User: The target is a carrier domain-containing protein from Eubacteriales: MEEKIKKIVQMALEEVNEDADEVIEYGENTALFGKGEGMDSFSFVTLISNIEEQIQEQFGKEVYLVSDQVYEKKYNPFATIGSLEKYIAEQVQEEA

The starting nanobody, numbered sequentially along its chain, is: QVQLVESGGGLVQAGGSLRLSCTASGRTLDNDPIAWFRQAPGKEREFLATVYGNGTPFYYMDSVKGRFTISRDKGKNTVYLQMDSLKPEDTAVYYCTAILRGERGKHYWGQGTQVTVSS

This is the structural model for those sequences.
Amino acid sequence: MEEKIKKIVQMALEEVNEDADEVIEYGENTALFGKGEGMDSFSFVTLISNIEEQIQEQFGKEVYLVSDQVYEKKYNPFATIGSLEKYIAEQVQEEA
Amino acid sequence: QVQLVESGGGLVQAGGSLRLSCTASGRTLDNDPIAWFRQAPGKEREFLATVYGNGTPFYYMDSVKGRFTISRDKGKNTVYLQMDSLKPEDTAVYYCTAILRGERGKHYWGQGTQVTVSS
């Protein structure tokens, strides 16, 4: 599961980077979004959409990663690539 | 072919309101995120807001938060941008765009609608 999730994020990031002015490299501690760091907001929305599409291809599941429950988490799911991967794992398990 | 058509632009006095519409044809956008952008002459395009296919707002730019509201029609082929408390700096061409699922995040853009806010 963790390896599939990491690959999904890598593939989605590669797709965003094809159109990006500034490439964001894959790294577990890489700042992703928020606090004036990481990618711009539209690149972030595009990344999330690409990830959701990959989740459907790899797990056969439809998820919406940006929802009200994000603000109820004990951590910020969108702070780093690592926190995003943790959040994806939770969402895939909860829908099953 | 997907086509996006914006409407509702025009001239309005500062403090006024406008509602922009973005209607899609050629595809039902039930699962596709829809975003609003604007661009003033000589400036970079600004990302204003986005809404998921399920109608959940995702993002608002800080300068419009609390003044602009993105929403989706029940039919989900039309997205609105309600703009309240308009300021002269909101003067721009406003565009909608769709992030198409199944096409690797490919973007389709509308032709734009002019919003002019006079003091």
């Amino acid at each position: 599961m963790e390896e599939k999730i990491k690959k999904i994020v890598q593939m989605a990031l590669e797709e965003v980077n094809e159109d990006a002015d500034e490439v964001i490299e894959y790294g577990e501690n890489t700042a992703l979004f928020g606090k004036g760091e990481g990618m711009d907001s539209f690149s972030f929305v595009t990344l999330i959409s690409n990830i959701e599409e990959q989740i459907q291809e790899q797990f056969g599941k439809e998820v919406y990663l940006v929802s009200d429950q994000v603000y109820e988490k004990k951590y910020n799911p969108f702070a780093t690539i690592g926190s995003l991967e943790k959040y994806i794992a939770e969402q895939v398990q909860e829908e099953a | 072919q997907v086509q996006l058509v914006e409407s509702g632009g025009g001239l309005v006095q500062a403090g006024g309101s406008l509602r922009l519409s973005c209607t899609a044809s050629g595809r039902t956008l039930d699962n596709d995120p829809i975003a609003w952008f604007r661009q003033a002459p000589g400036k970079e395009r600004e990302f204003l807001a986005t809404v998921y296919g399920n109608g959940t707002p995702f993002y608002y730019m800080d300068s419009v938060k609390g003044r602009f509201t993105i929403s989706r029609d029940k039919g989900k082929n039309t997205v609105y941008l309600q703009m309240d408390s308009l300021k002269p700096e909101d003067t721009a061409v406003y565009y909608c765009t769709a992030i198409l699922r199944g096409e690797r995040g490919k973007h389709y853009w509308g032709q734009g609608t002019q919003v002019t806010v006079s003091s």

All structures and binding effects here are computational predictions, not laboratory measurements. What does F58Y in the binder's CDR2 do?

Advisor: F58Y is predicted to be beneficial and becomes the running best. F58 rests against target V45 and V66, whereas Y58 forms a backbone-to-backbone hydrogen bond with target D68. Binder framework residues F37 and F47 pick up V45 and V66, respectively. The new bond does not use the added hydroxyl, so tyrosine probably helps indirectly, by changing how the loop sits.

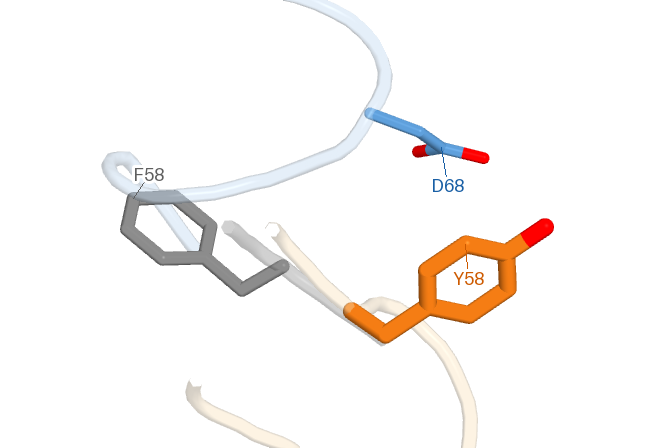
F58Y is shown near target D68, with the old side chain gray, the new one orange and target residues blue. These views use one predicted model apiece and draw its polar contacts as dashes; the text goes by what most predictions agree on, which may be fewer bonds.

User: What about G102Y in CDR3?

Advisor: G102Y ranks higher and is carried forward with F58Y. Glycine offers a backbone hydrogen bond to target E53, while tyrosine lies against E53 and Q56, plausibly covering their methylene groups with its ring. Binder R101 also gains hydrogen bonds to target Y64 and the V63 backbone, although binder Y52 lets go of target E52.

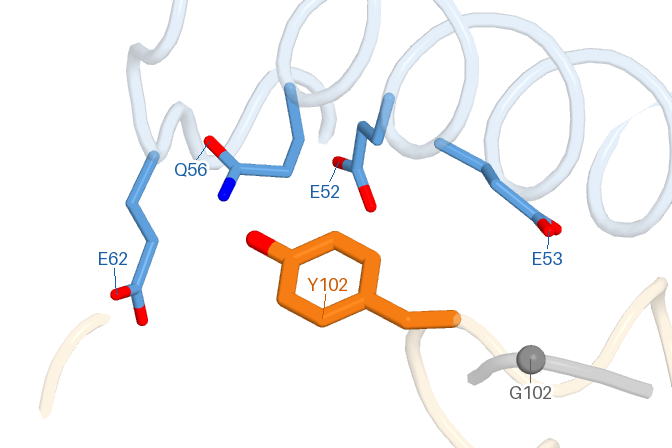
G102Y is shown with target E52, E53, Q56 and E62.

User: How does P33H in CDR1 fare?

Advisor: P33H is predicted to be strongly deleterious. Proline has no lasting target contact, while histidine touches target V45 and S49 and hydrogen-bonds to E52. However, binder Y58 loses its packing against target D68, and binder R101 its bond to target Y64. The added contacts may come at the expense of a better arrangement.

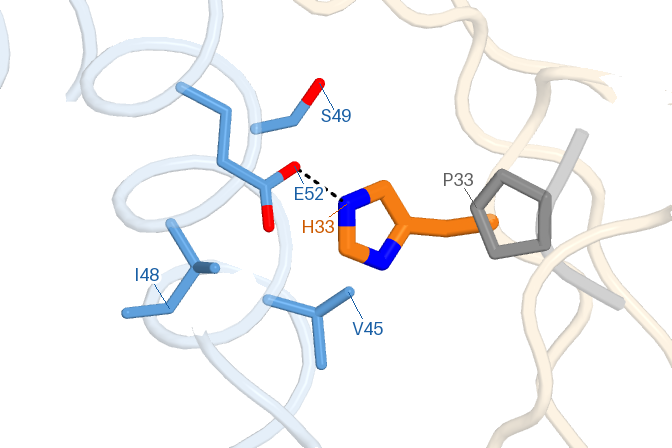
P33H is shown with target V45, I48, S49 and E52.

User: And R104E in CDR3?

Advisor: R104E is expected to reduce affinity. Arginine makes a backbone hydrogen bond to target E53, but glutamate finds no stable partner, and binder R101 and Y102 lose contacts too. Repulsion from this acidic part of the target is a likely cause.

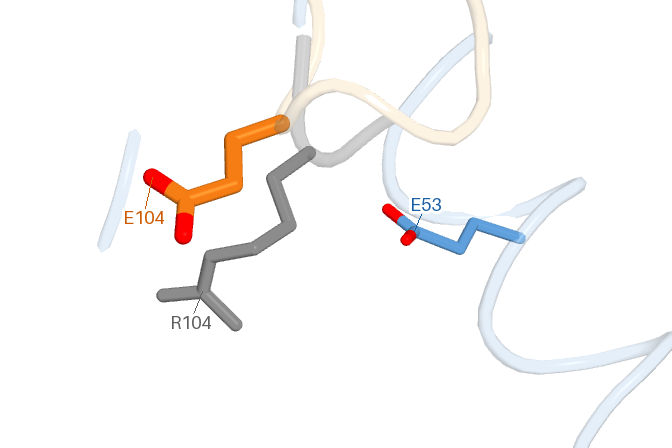
R104E is shown beside target E53.

User: What happens with P57A in CDR2?

Advisor: The P57A mutant ranks lower. Proline touches target Y64 and S67, while alanine reaches only Y64, suggesting that a methyl group is too small to cover this patch.

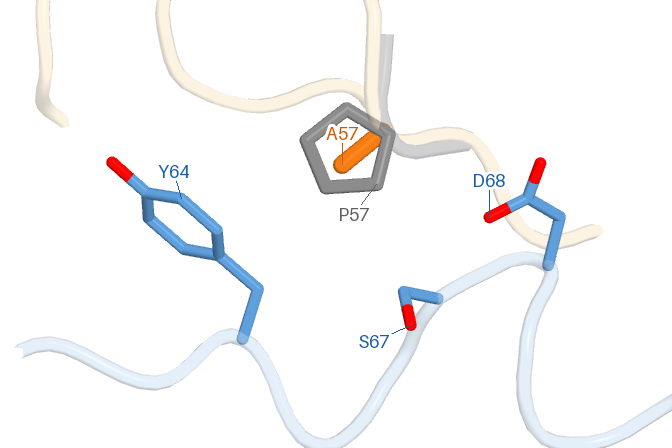
P57A is shown with target Y64, S67 and D68.

User: What does Y102I do in CDR3?

Advisor: Y102I is predicted to be harmful. Tyrosine's packing against target E53 and Q56 disappears, and isoleucine makes no persistent contact in its place. A shorter, branched, nonpolar side chain seems poorly matched to this polar helix surface.

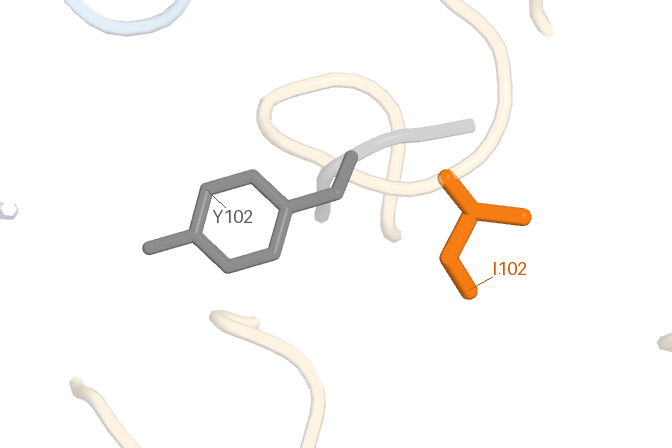
Y102I is shown with no target residue near enough to draw.

User: And Y102A at the same position?

Advisor: Y102A also ranks lower, so tyrosine stays. Alanine only grazes target E53 and misses Q56. Together with glycine and isoleucine, it suggests that the reach and broad face of the ring are what matter.

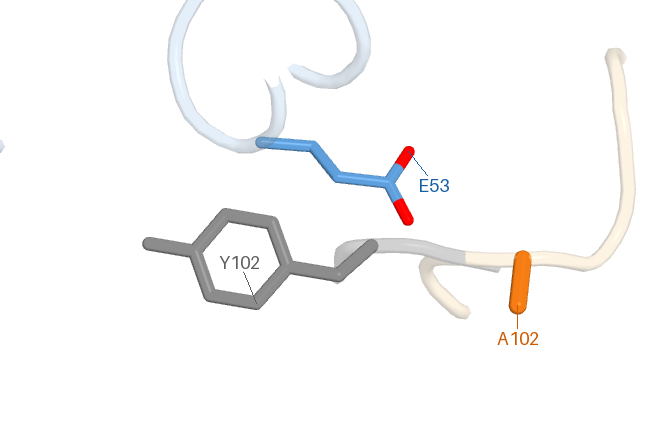
Y102A is shown beside target E53.

User: How about I99M in CDR3?

Advisor: I99M is predicted to be deleterious. Both side chains touch target V45, so that contact does not explain the difference. Binder R101 loses its bond to target Y64, and binder Y102 its packing against target E53, hinting that flexible methionine supports the loop less well.

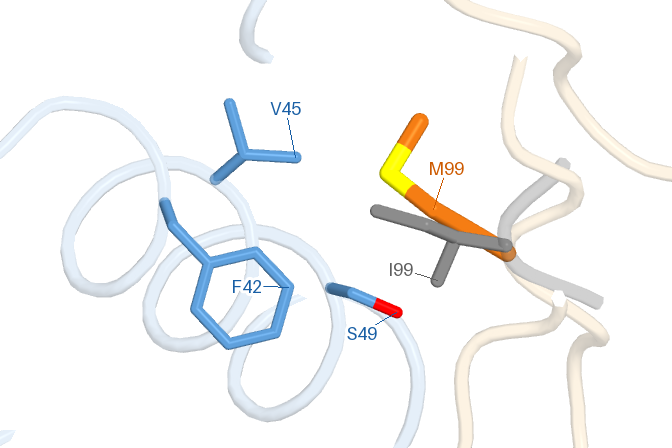
I99M is shown with target F42, V45 and S49.

User: What does P57I do in CDR2?

Advisor: P57I is expected to enhance affinity and joins F58Y and G102Y in the running best. Like proline, isoleucine spans target Y64 and S67, which alanine cannot. Binder E44 moves away from the like-charged target D40, but binder R101 loses a salt bridge to target E62 and its bond to Y64. These mixed changes do not clearly explain the gain.

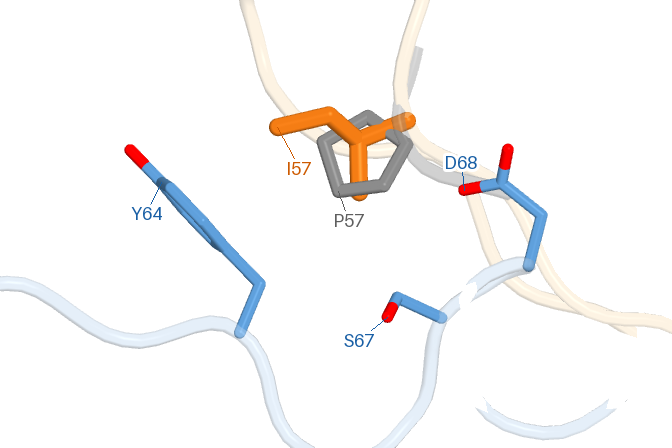
P57I is shown with target Y64, S67 and D68.

User: And G105H in CDR3?

Advisor: G105H ranks far lower. Glycine just brushes target N50 and E53, while histidine leans on target E15. Binder R104 loses its backbone bond to E53, and binder I99 and Y59 separate from target V45 and F78, respectively. The loop may need glycine's small size or backbone freedom.

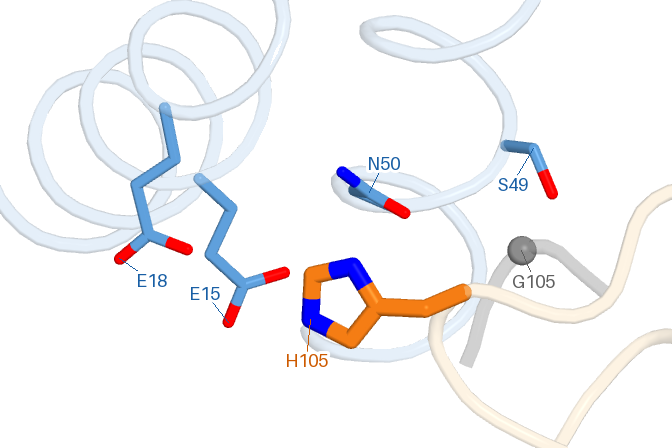
G105H is shown with target E15, E18, S49 and N50.

User: What does the reversion Y58F do in CDR2 now?

Advisor: Y58F is predicted to be harmful. The backbone bond and packing with target D68 give way to contacts with target F33, V66 and F78. The binder shifts, and its F37 leaves target S41, F42 and V45. Without the hydroxyl, the ring may prefer a hydrophobic patch that draws the binder into a less favorable position.

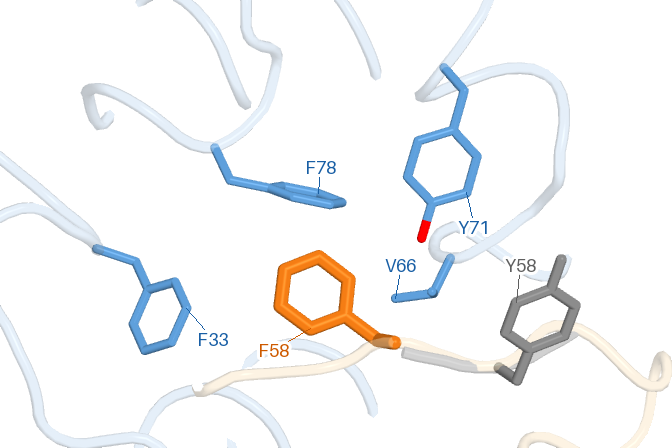
Y58F is shown with target F33, V66, Y71 and F78.

User: How does I99L in CDR3 compare?

Advisor: I99L is expected to reduce affinity sharply. In the running best, isoleucine touches target F42 and V45. Leucine keeps only V45, and binder Y102 comes off target E53 and Q56. Neither leucine nor methionine branches at the beta carbon, so that shape may be what positions CDR3.

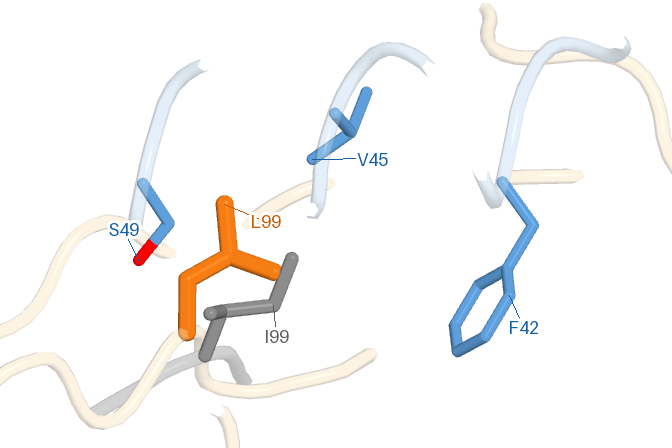
I99L is shown with target F42, V45 and S49.

User: What about the neighboring mutation, L100P?

Advisor: L100P is predicted to be highly deleterious. Leucine only skims target S49 and proline has no consistent contact, so interface contacts hardly account for the drop. Proline restricts the backbone and removes an amide hydrogen, which could distort CDR3.

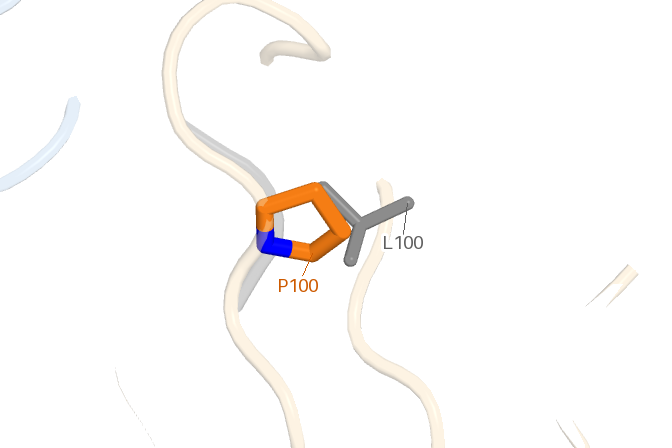
L100P is shown with no target residue close enough to include.

User: What happens with Y52M in CDR2?

Advisor: Y52M ranks much lower. Tyrosine sits against target Y64, and a flexible chain may be a poor substitute for that aromatic pairing. The mutant cannot be placed reliably on the target, so its contacts are unknown.

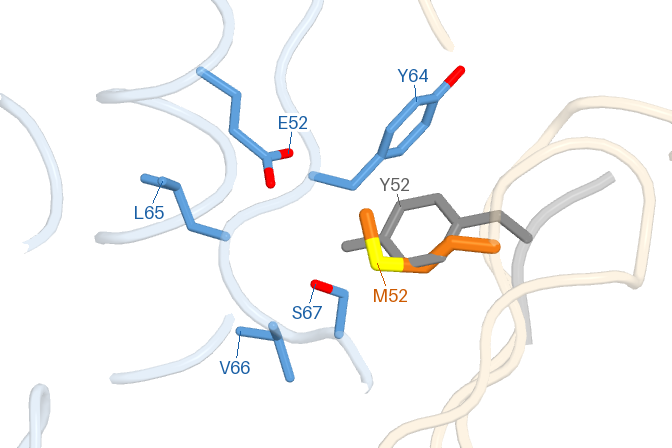
Y52M is overlaid on the earlier pose, with target E52, Y64, L65, V66 and S67.

User: And Y52F?

Advisor: Y52F is predicted to be very harmful as well. The ring moves from target Y64 to V45 and V66, the binder shifts, and its F37 loses target S41, F42 and V45. As at binder position 58, the hydroxyl may keep the ring from settling on a competing hydrophobic site.

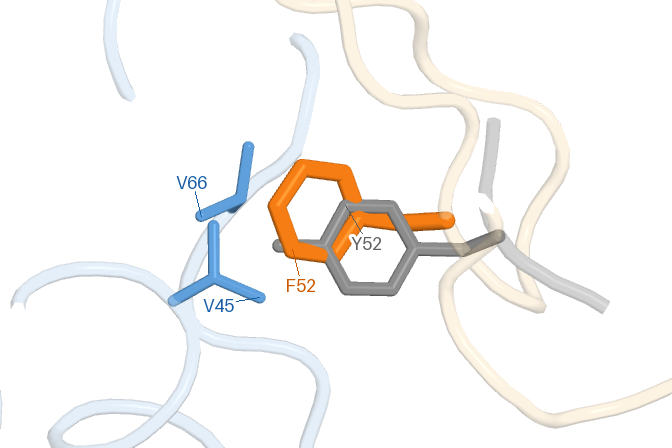
Y52F is shown with target V45 and V66.

User: How does Y59L in CDR2 fare?

Advisor: A large loss of affinity is expected from Y59L. Tyrosine nestles among target V66, S67, V70, Y71 and F78, a broad, mostly hydrophobic surface that leucine probably cannot fill. The mutant's placement is too uncertain to assign new contacts.

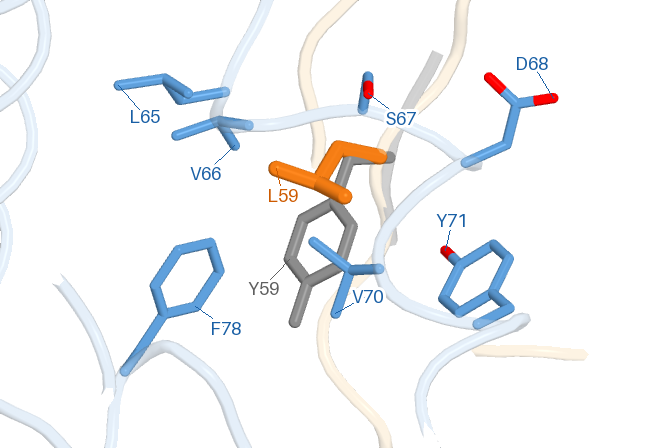
Y59L is overlaid on the earlier pose, with target residues including V66, S67, V70, Y71 and F78.

User: What does R101K do in CDR3?

Advisor: R101K ranks far lower. Arginine forms a salt bridge with target E52, hydrogen-bonds to the V63 backbone and lies against Y64. Lysine instead pairs with target E62, while binder I99 and Y102 lose packing. Charge alone seems insufficient without arginine's flat guanidinium group, which can engage several partners at once.

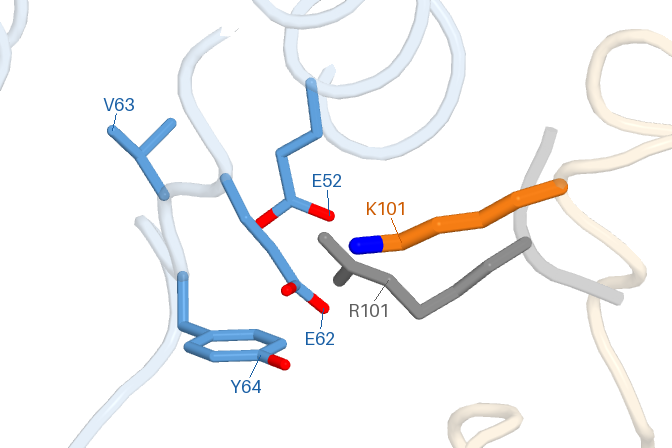
R101K is shown with target E52, E62, V63 and Y64.

User: And T97V in CDR3?

Advisor: T97V is predicted to be neutral and is not carried forward. Threonine and valine are similar in shape and both make only glancing contact with target F42, so the hydroxyl appears to matter little.

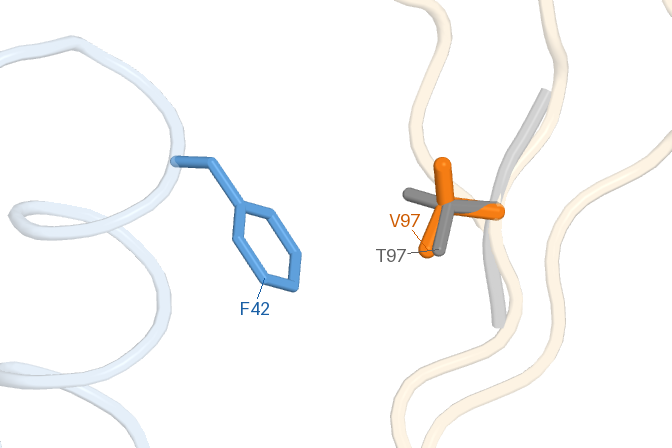
T97V is shown beside target F42.

User: Which design is best overall, and what does this target want from a binder?

Advisor: The best design carries P57I, F58Y and G102Y. It ranks far higher than the start, and its interface is predicted with moderate confidence. Its sequence is: QVQLVESGGGLVQAGGSLRLSCTASGRTLDNDPIAWFRQAPGKEREFLATVYGNGTIYYYMDSVKGRFTISRDKGKNTVYLQMDSLKPEDTAVYYCTAILRYERGKHYWGQGTQVTVSS

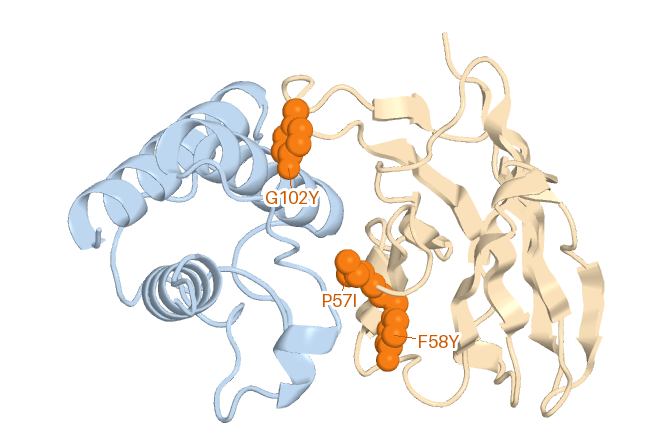
The final complex shows the target in pale blue and the binder in pale orange, with P57I, F58Y and G102Y as orange spheres.

The predictions favor covering the target helix around F42 and V45 with binder F37, F47, I99, H107 and W109, with isoleucine preferred over leucine or methionine at 99. In CDR2, they favor isoleucine at 57 across target Y64 and S67, and tyrosines at 52, 58 and 59 to meet target Y64, D68 and the patch around Y71 and F78, respectively. In CDR3, they favor arginine at 101 for target E52, tyrosine at 102 over target E53 and Q56, and arginine over glutamate at 104.

They disfavor removing the hydroxyl at binder position 52 or 58, losing the ring at 52, 59 or 102, and shrinking 57. They also weigh against lysine at 101, proline at 100, and histidine at 33 or 105, even though histidine adds contacts there.